# Binding a minibinder to a beta-propeller

The surface that the binder covers is a patch of beta strands and adjoining loops near the C-terminal end of the target sequence, a six-bladed beta-propeller from Bacteroidota. It offers hydrophobic side chains, exposed backbone groups and scattered charges to a 64-residue minibinder.

Target: MYKTTLDGKVLMTISCPMETGVYKKTEEFVPTEVAVADNGDFFIADGYGAQYVLHYNADGKLLSYFGGRGTETKNLDNAHGVCIDKRQGTTSLLVTDRTRNCFKRFDMNGNLKEIIQLPGACVCRPVIHKDHIYAAVLRSPSLDKAGSGFVTILDKDNKVVSNIGGTAPVYSNGVLAPMAQNEKILLNPHDVCVDDDENLYVAQWASGKVYPYKFTRV

Starting binder: MRRIRLSEDAEARVYYDEDGNPSSVDIFVGPDVTDEEARDAVEKLFELVPFDGRVLIYLIRRPS

The two are predicted to dock like this:
């Protein structure tokens, strides 16, 4: 993984952190995303490899790591995305545990603080804009077919308030019912970007379409 | 959830929170609906549904 100038000059190279002892081979490090905190610390999600989130200082020195493949609550499977979450007055990280249909919130020291359950939604990376979380749902595992994605939106309390192309969110005694696609607006959405007017731009994978779909905020 | 027909090719779906207040709206328009027609549908939605606070409202053009 590289940090570069905008014109492509390499400033920093991050290789597999063998010094951790949790990687036996460099091929086990397959990073998918980076999140940068305000202090210049950054977090690399190893979403296709050994499933660690690796914490570096601004100079590229490894400070800690957390998550990893496994069966404990703190472990991750397909940790595809990570973002910085400042909505609660302190900095934390939201990490995608896509196989388990959830986001996991960790503090800056790697302690698990919250699990945001999204039953029926194989979510991609979380994107925070103001008080809301936006995410592509790559697929609905309850549907035995391709092209079963949608977009989920969570409020400041981490409750699902909208599923564009998906079933209405239903809470019973604080527990979210399983969600799924119910309108074929999207096929395989993989990412969502939010502009300053809160319009959504949805990028898709393996759908035969080249341009993002736009959802206009009213 | 409440379904509201806004025009021949425009429909709103209003979702409600646990307290019964609107929390989000999806406005689906057909692929050939013009920007002016979509704006008229949005105006009709605001005439029909009182919104009390911030509500997520998205205009979604159906694929061809």

All structures and outcomes here are computed, not measured, so real binding may differ.

Binder strand 4 pairs with the end of the target chain, through backbone hydrogen bonds from Ile57 and Leu59 to target Val218 and Thr216. Throughout, residues numbered above 100 belong to the target and the rest to the binder. Each mutant is made from, and compared with, the best design so far, called the incumbent.

## Strand 4 and the neighboring strands

Relative to the starting design, Y58W with I60V is predicted to weaken the association. Binder Tyr58 lies among target Ile164, Leu200 and Phe215 and hydrogen-bonds to the backbone of Glu198. Tryptophan keeps much of the packing but loses that bond, while the shorter Val60 no longer reaches Ile164. Either loss could matter, and neither change is kept.

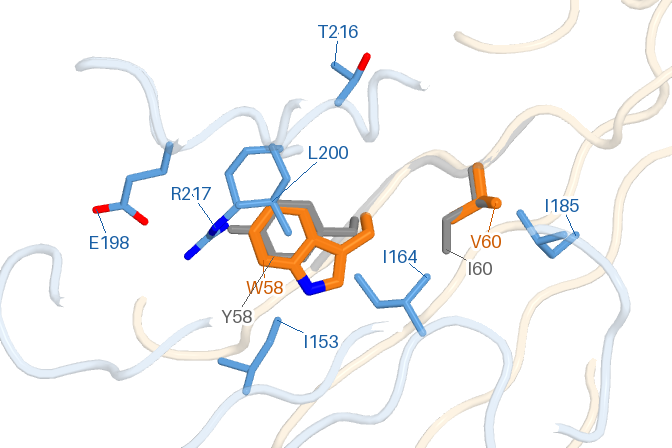
Y58W and I60V near target Ile164, Ile185 and Glu198, with old side chains gray, new ones orange and target residues blue. Only one of the repeated predictions is pictured each time, with dashes for its possible hydrogen bonds; the description keeps to bonds found in a majority of the models.

The mutant with Y15Q and V55T is classed as affinity-enhancing in the prediction. On strand 2, Gln15 rests against target Ala168 as tyrosine did, and loop residue Thr55 retains the backbone bond to target Arg217. Binder Pro63 gains contact with Tyr213, but the contacts at the changed sites do not explain the improvement. Both changes enter the incumbent.

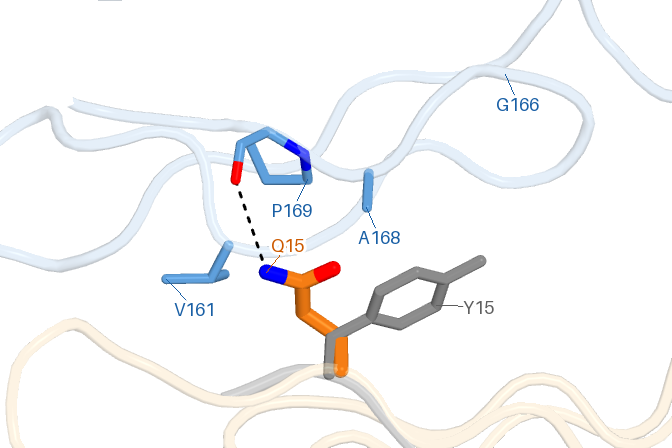
Y15Q beside target Val161, Gly166, Ala168 and Pro169.

The expected effect of S24G with I60V is stronger binding. Gly24 on strand 3 gives up serine's bond to the target Val161 backbone, and Val60 keeps Ile185 and Phe215 while leaving Ile164. The gains lie elsewhere: binder Met1 meets Ala168, Arg3 takes over the Glu183 salt bridge from Arg13, and Arg13 bonds to the Asn163 backbone. This rearrangement may outweigh the local losses. Both changes are carried forward, which suggests that Y58W was the liability in the earlier pairing.

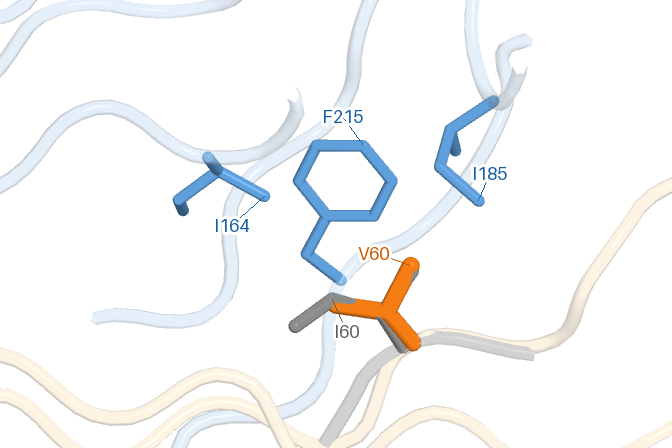
I60V beside target Ile164, Ile185 and Phe215.

Q15N with V60L gives a much worse predicted binder. In the incumbent, Gln15 touches target Ser162 and Ala168 and bonds to the Asn163 backbone. Asparagine, one carbon shorter, bonds to the Val161 backbone instead, and binder Ser23 loses its own bond there. Leu60 regains Ile164, so the cost may lie in the disturbed polar network or in leucine's different shape. The incumbent stays.

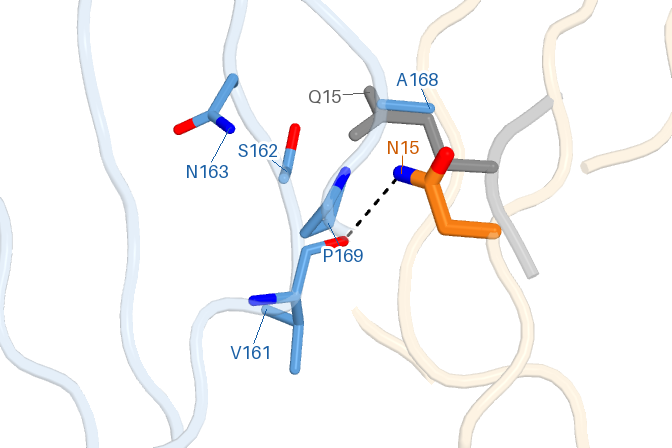
Q15N among target Val161, Ser162, Asn163 and Pro169.

## The helix, the hydrophobic patch and the binder's tail

Given F46S and Y58F, the mutant is expected to fall short of the incumbent in binding. Serine removes the contact between helix position 46 and target Val218. Phe58 keeps most of tyrosine's hydrophobic neighbors but has no hydroxyl to offer the Glu198 backbone. The two losses cannot be separated, and both changes are dropped.

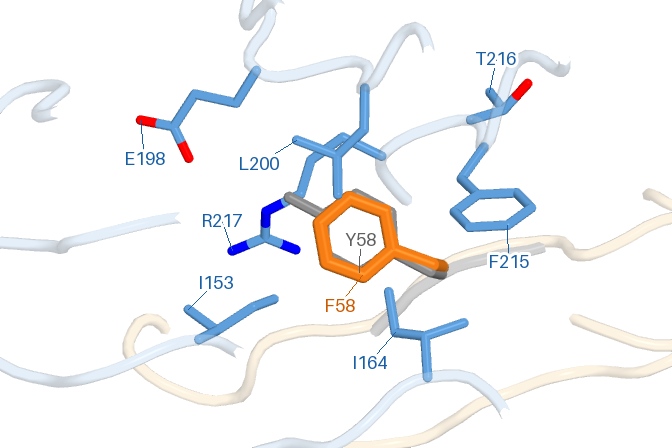
Y58F among target Glu198, Leu200, Phe215 and Arg217.

Compared with the incumbent, D26A with V60A weakens the modelled association. Ala26 on strand 3 only grazes target Ile164, against which aspartate rested. Ala60 keeps Phe215 and meets Tyr213 but loses Ile185. Shortening both side chains probably leaves this hydrophobic patch less well covered, and the pair is set aside.

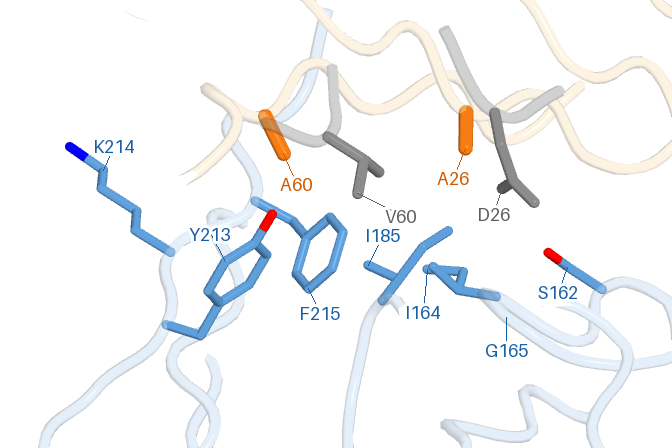
D26A and V60A near target Ile164, Ile185, Tyr213 and Phe215.

For the mutant with S23A and R62Q, the predicted classification is affinity-reducing. Ala23 still touches target Val161 but cannot replace serine's hydrogen bond. In the binder's tail, neutral Gln62 forfeits the salt bridge to Glu183. Each change removes a plausibly useful polar interaction, and neither is retained.

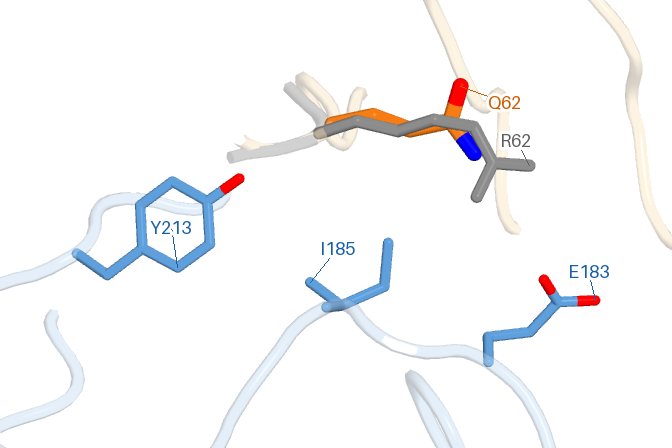
R62Q near target Glu183, Ile185 and Tyr213.

## Across the binder's sheet and its loops

With L56Y and L59F, binding is expected to become much weaker. In the incumbent, Leu56 sits against target His132 and Ile153, and Leu59 pairs its backbone with Thr216. The mutant cannot be placed reliably on the target, so its contacts are unknown. Two larger rings may crowd strand 4 or disturb the binder's fold. Both leucines stay.

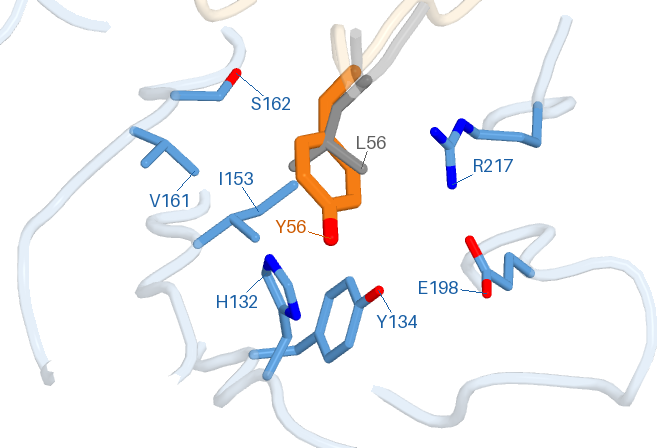
L56Y with target His132, Tyr134 and Ile153.

Q15L with F28H makes a far worse binder in the prediction. Leu15 lies against target Ser162, Ala168 and Pro169 but lacks the amide that bonded to Asn163. His28 on strand 3 hydrogen-bonds to Glu183 but loses phenylalanine's contact with Ile185. The pair seems to misplace both polar and nonpolar chemistry, and it is discarded.

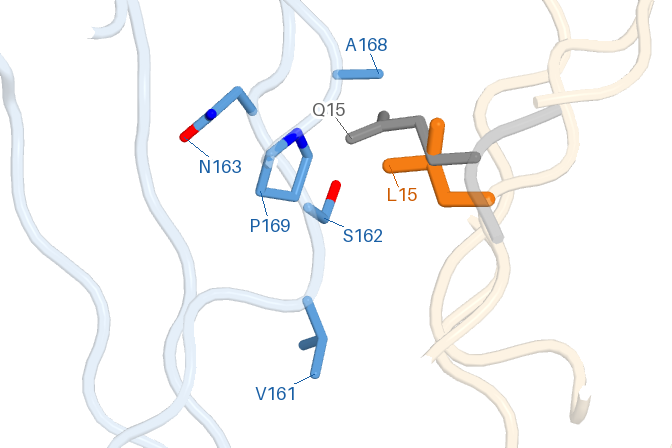
Q15L beside target Ser162, Asn163, Ala168 and Pro169.

Given R3H and E18D, the mutant is expected to bind about as well as the incumbent. His3 on strand 1 loses the salt bridge to target Glu183, and binder Arg13 picks it up at the expense of its own hydrogen bonds. Loop residue Asp18 exchanges contact with Tyr171 for a salt bridge to Lys159. These trades may cancel, and the incumbent is unchanged.

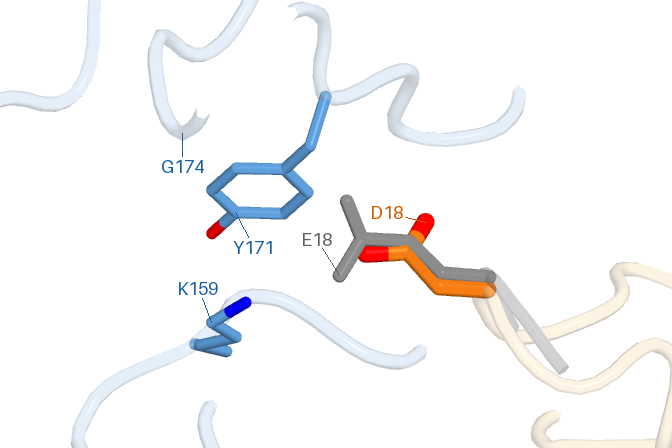
E18D near target Lys159, Tyr171 and Gly174.

## Binder positions 56 and 58

Relative to the incumbent, L56A with Y58W greatly weakens the predicted association. No dependable arrangement of the complex emerges. Alanine has little with which to cover target His132 and Ile153, and tryptophan lacks the hydroxyl that reaches Glu198, so adjacent supports on strand 4 may fail together. Neither change is adopted.

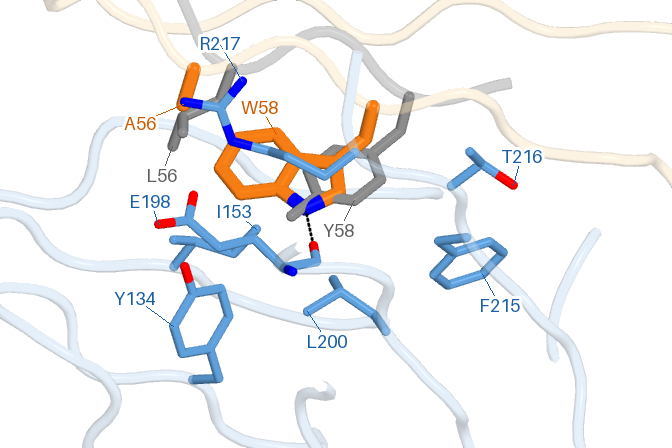
L56A and Y58W with target Tyr134, Ile153, Glu198 and Phe215.

The mutant carrying E18W and L56D is predicted to be strongly affinity-reducing. Its position on the target is uncertain. Asp56 would bring a charge against hydrophobic target Ile153, a likely penalty, although bulky Trp18 in the loop that meets Tyr171 could also contribute. The incumbent stands.

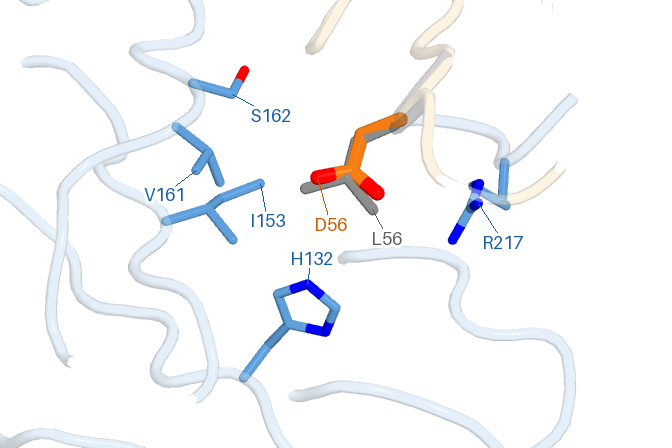
L56D, overlaid on the earlier design's pose, near target His132 and Ile153.

The computed effect of Y58E with R61V is much weaker binding. Again the complex has no trustworthy geometry. Glutamate would replace an aromatic ring with a charge among target Ile164, Leu200 and Phe215. Binder Arg61 bonds to Tyr213 through its backbone, which valine could also do, so Y58E is the likelier cause. Both changes are dropped.

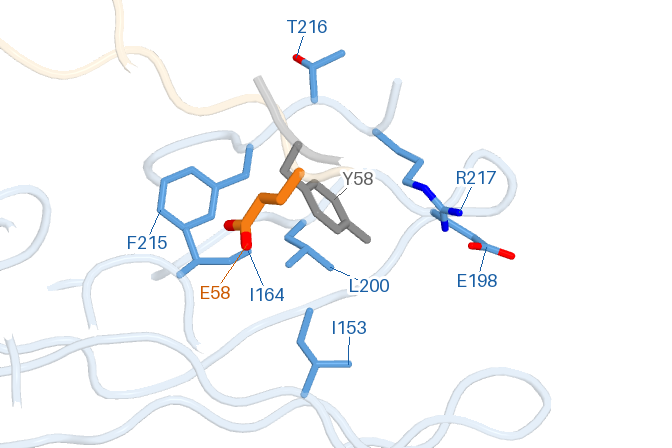
Y58E, overlaid on the earlier design's pose, among target Ile164, Glu198, Leu200 and Phe215.

## Strand 3 and its surroundings

D26W with P63D yields a much poorer predicted binder. Trp26 spreads across target Asn163, Ile164 and Ile185, while binder Arg13 loses its bonds to the Asn163 and Gly166 backbone. Asp63 gives up proline's hold on Ile185 and Tyr213. The added aromatic surface apparently cannot offset these losses, and the pair is not kept.

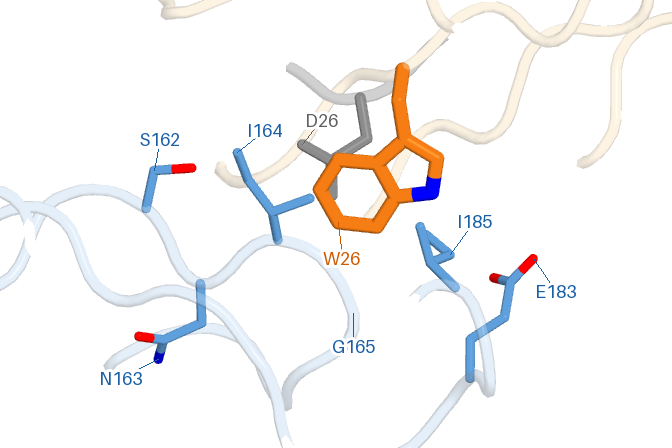
D26W beside target Asn163, Ile164 and Ile185.

With F28L and L56F, the mutant is expected to roughly match the incumbent in binding. Leu28 preserves contact with target Glu183 and Ile185. Phe56 keeps His132 and Ile153 and extends to Tyr134, Val161 and Arg217. A ring can therefore fit at 56, so size there is unlikely to explain the L56Y and L59F result by itself. With no net gain, the incumbent remains.

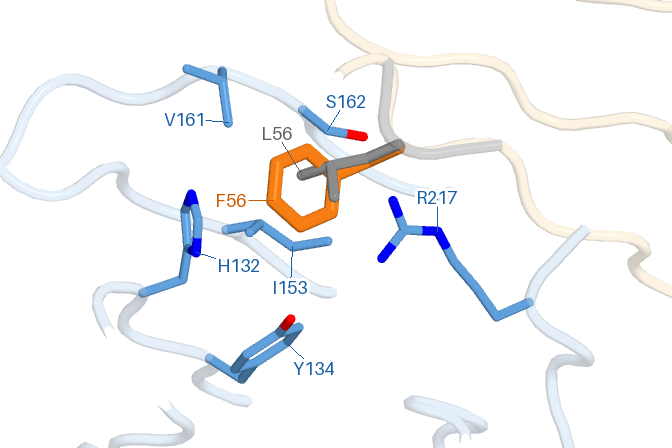
L56F among target His132, Tyr134, Ile153, Val161 and Arg217.

Against the incumbent, R13H with F28Y strengthens the predicted association. His13 on strand 2 gives up arginine's hydrogen bonds and settles against target Glu183. Tyr28 retains the ring's contacts with Glu183 and Ile185 and adds a bond to the Gly165 backbone, which binder Asp26 now also engages. Adding a hydroxyl without sacrificing packing is a plausible benefit, though neither change is tested alone. Both join the incumbent.

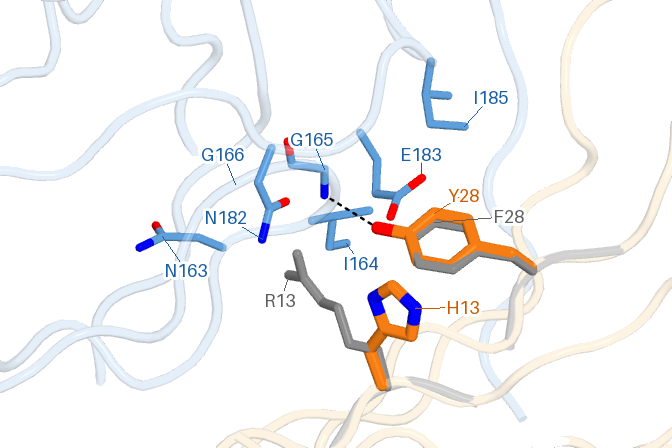
R13H and F28Y near target Gly165, Asn182, Glu183 and Ile185.

The mutant with S23T and D40E is classed as about affinity-neutral in the prediction. Threonine keeps a hydroxyl and the bond to the target Val161 backbone, while helix position 40 makes no lasting target contact with either acid. Binder Glu18 loses a salt bridge to Lys159 that is present in this incumbent, at little apparent cost. Neither change is taken up.

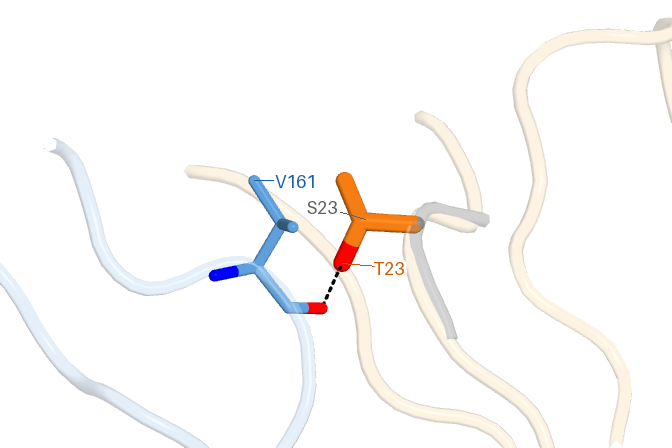
S23T beside target Val161.

## The paired strands

The expected effect of Y58M with L59D is far weaker binding. The mutant finds no reliable placement. Methionine lacks the ring and hydroxyl with which Tyr58 meets the target. Aspartate is poorly suited to beta strands and may unsettle the pairing of position 59 with target Thr216. The incumbent is retained.

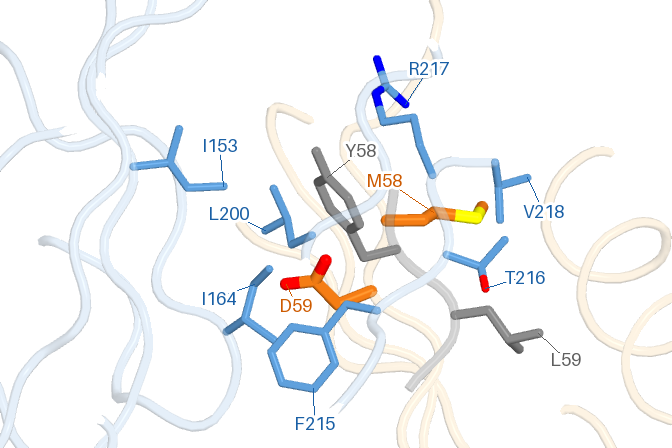
Y58M and L59D, overlaid on the earlier design's pose, near target Leu200, Phe215 and Thr216.

## The whole interface

The best design carries R13H, Y15Q, S24G, F28Y, V55T and I60V. It is predicted to bind far better than the starting design, and its interface is modelled with confidence.

Final binder: MRRIRLSEDAEAHVQYDEDGNPSGVDIYVGPDVTDEEARDAVEKLFELVPFDGRTLIYLVRRPS

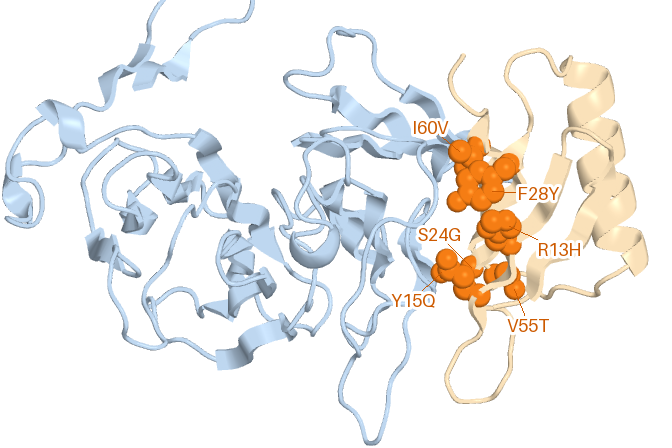
The final complex, with the target pale blue, the binder pale orange and side chains that differ from the start as orange spheres.

The predictions favor a binder whose strand 4 pairs with target Thr216 and Val218 and covers the hydrophobic surface alongside. Since changes come in pairs, the preferences at single positions are inferences. Tyrosine suits position 58, combining packing with a bond to the Glu198 backbone, and every mutant that replaces it fares worse. Position 56 accepts leucine or phenylalanine, position 59 is best left as leucine, and valine suffices at 60.

Around this core, the predictions favor side chains that reach the target's exposed backbone: glutamine at 15, serine or threonine at 23, aspartate at 26 and tyrosine at 28, where contact with Ile185 also seems important. They support keeping binder Phe46 against target Val218, Arg62 paired with Glu183, and Pro63 against Ile185 and Tyr213. They disfavor acidic residues at 56, 58, 59 and 63, trimming packed side chains to alanine, and adding bulk at the expense of existing hydrogen bonds.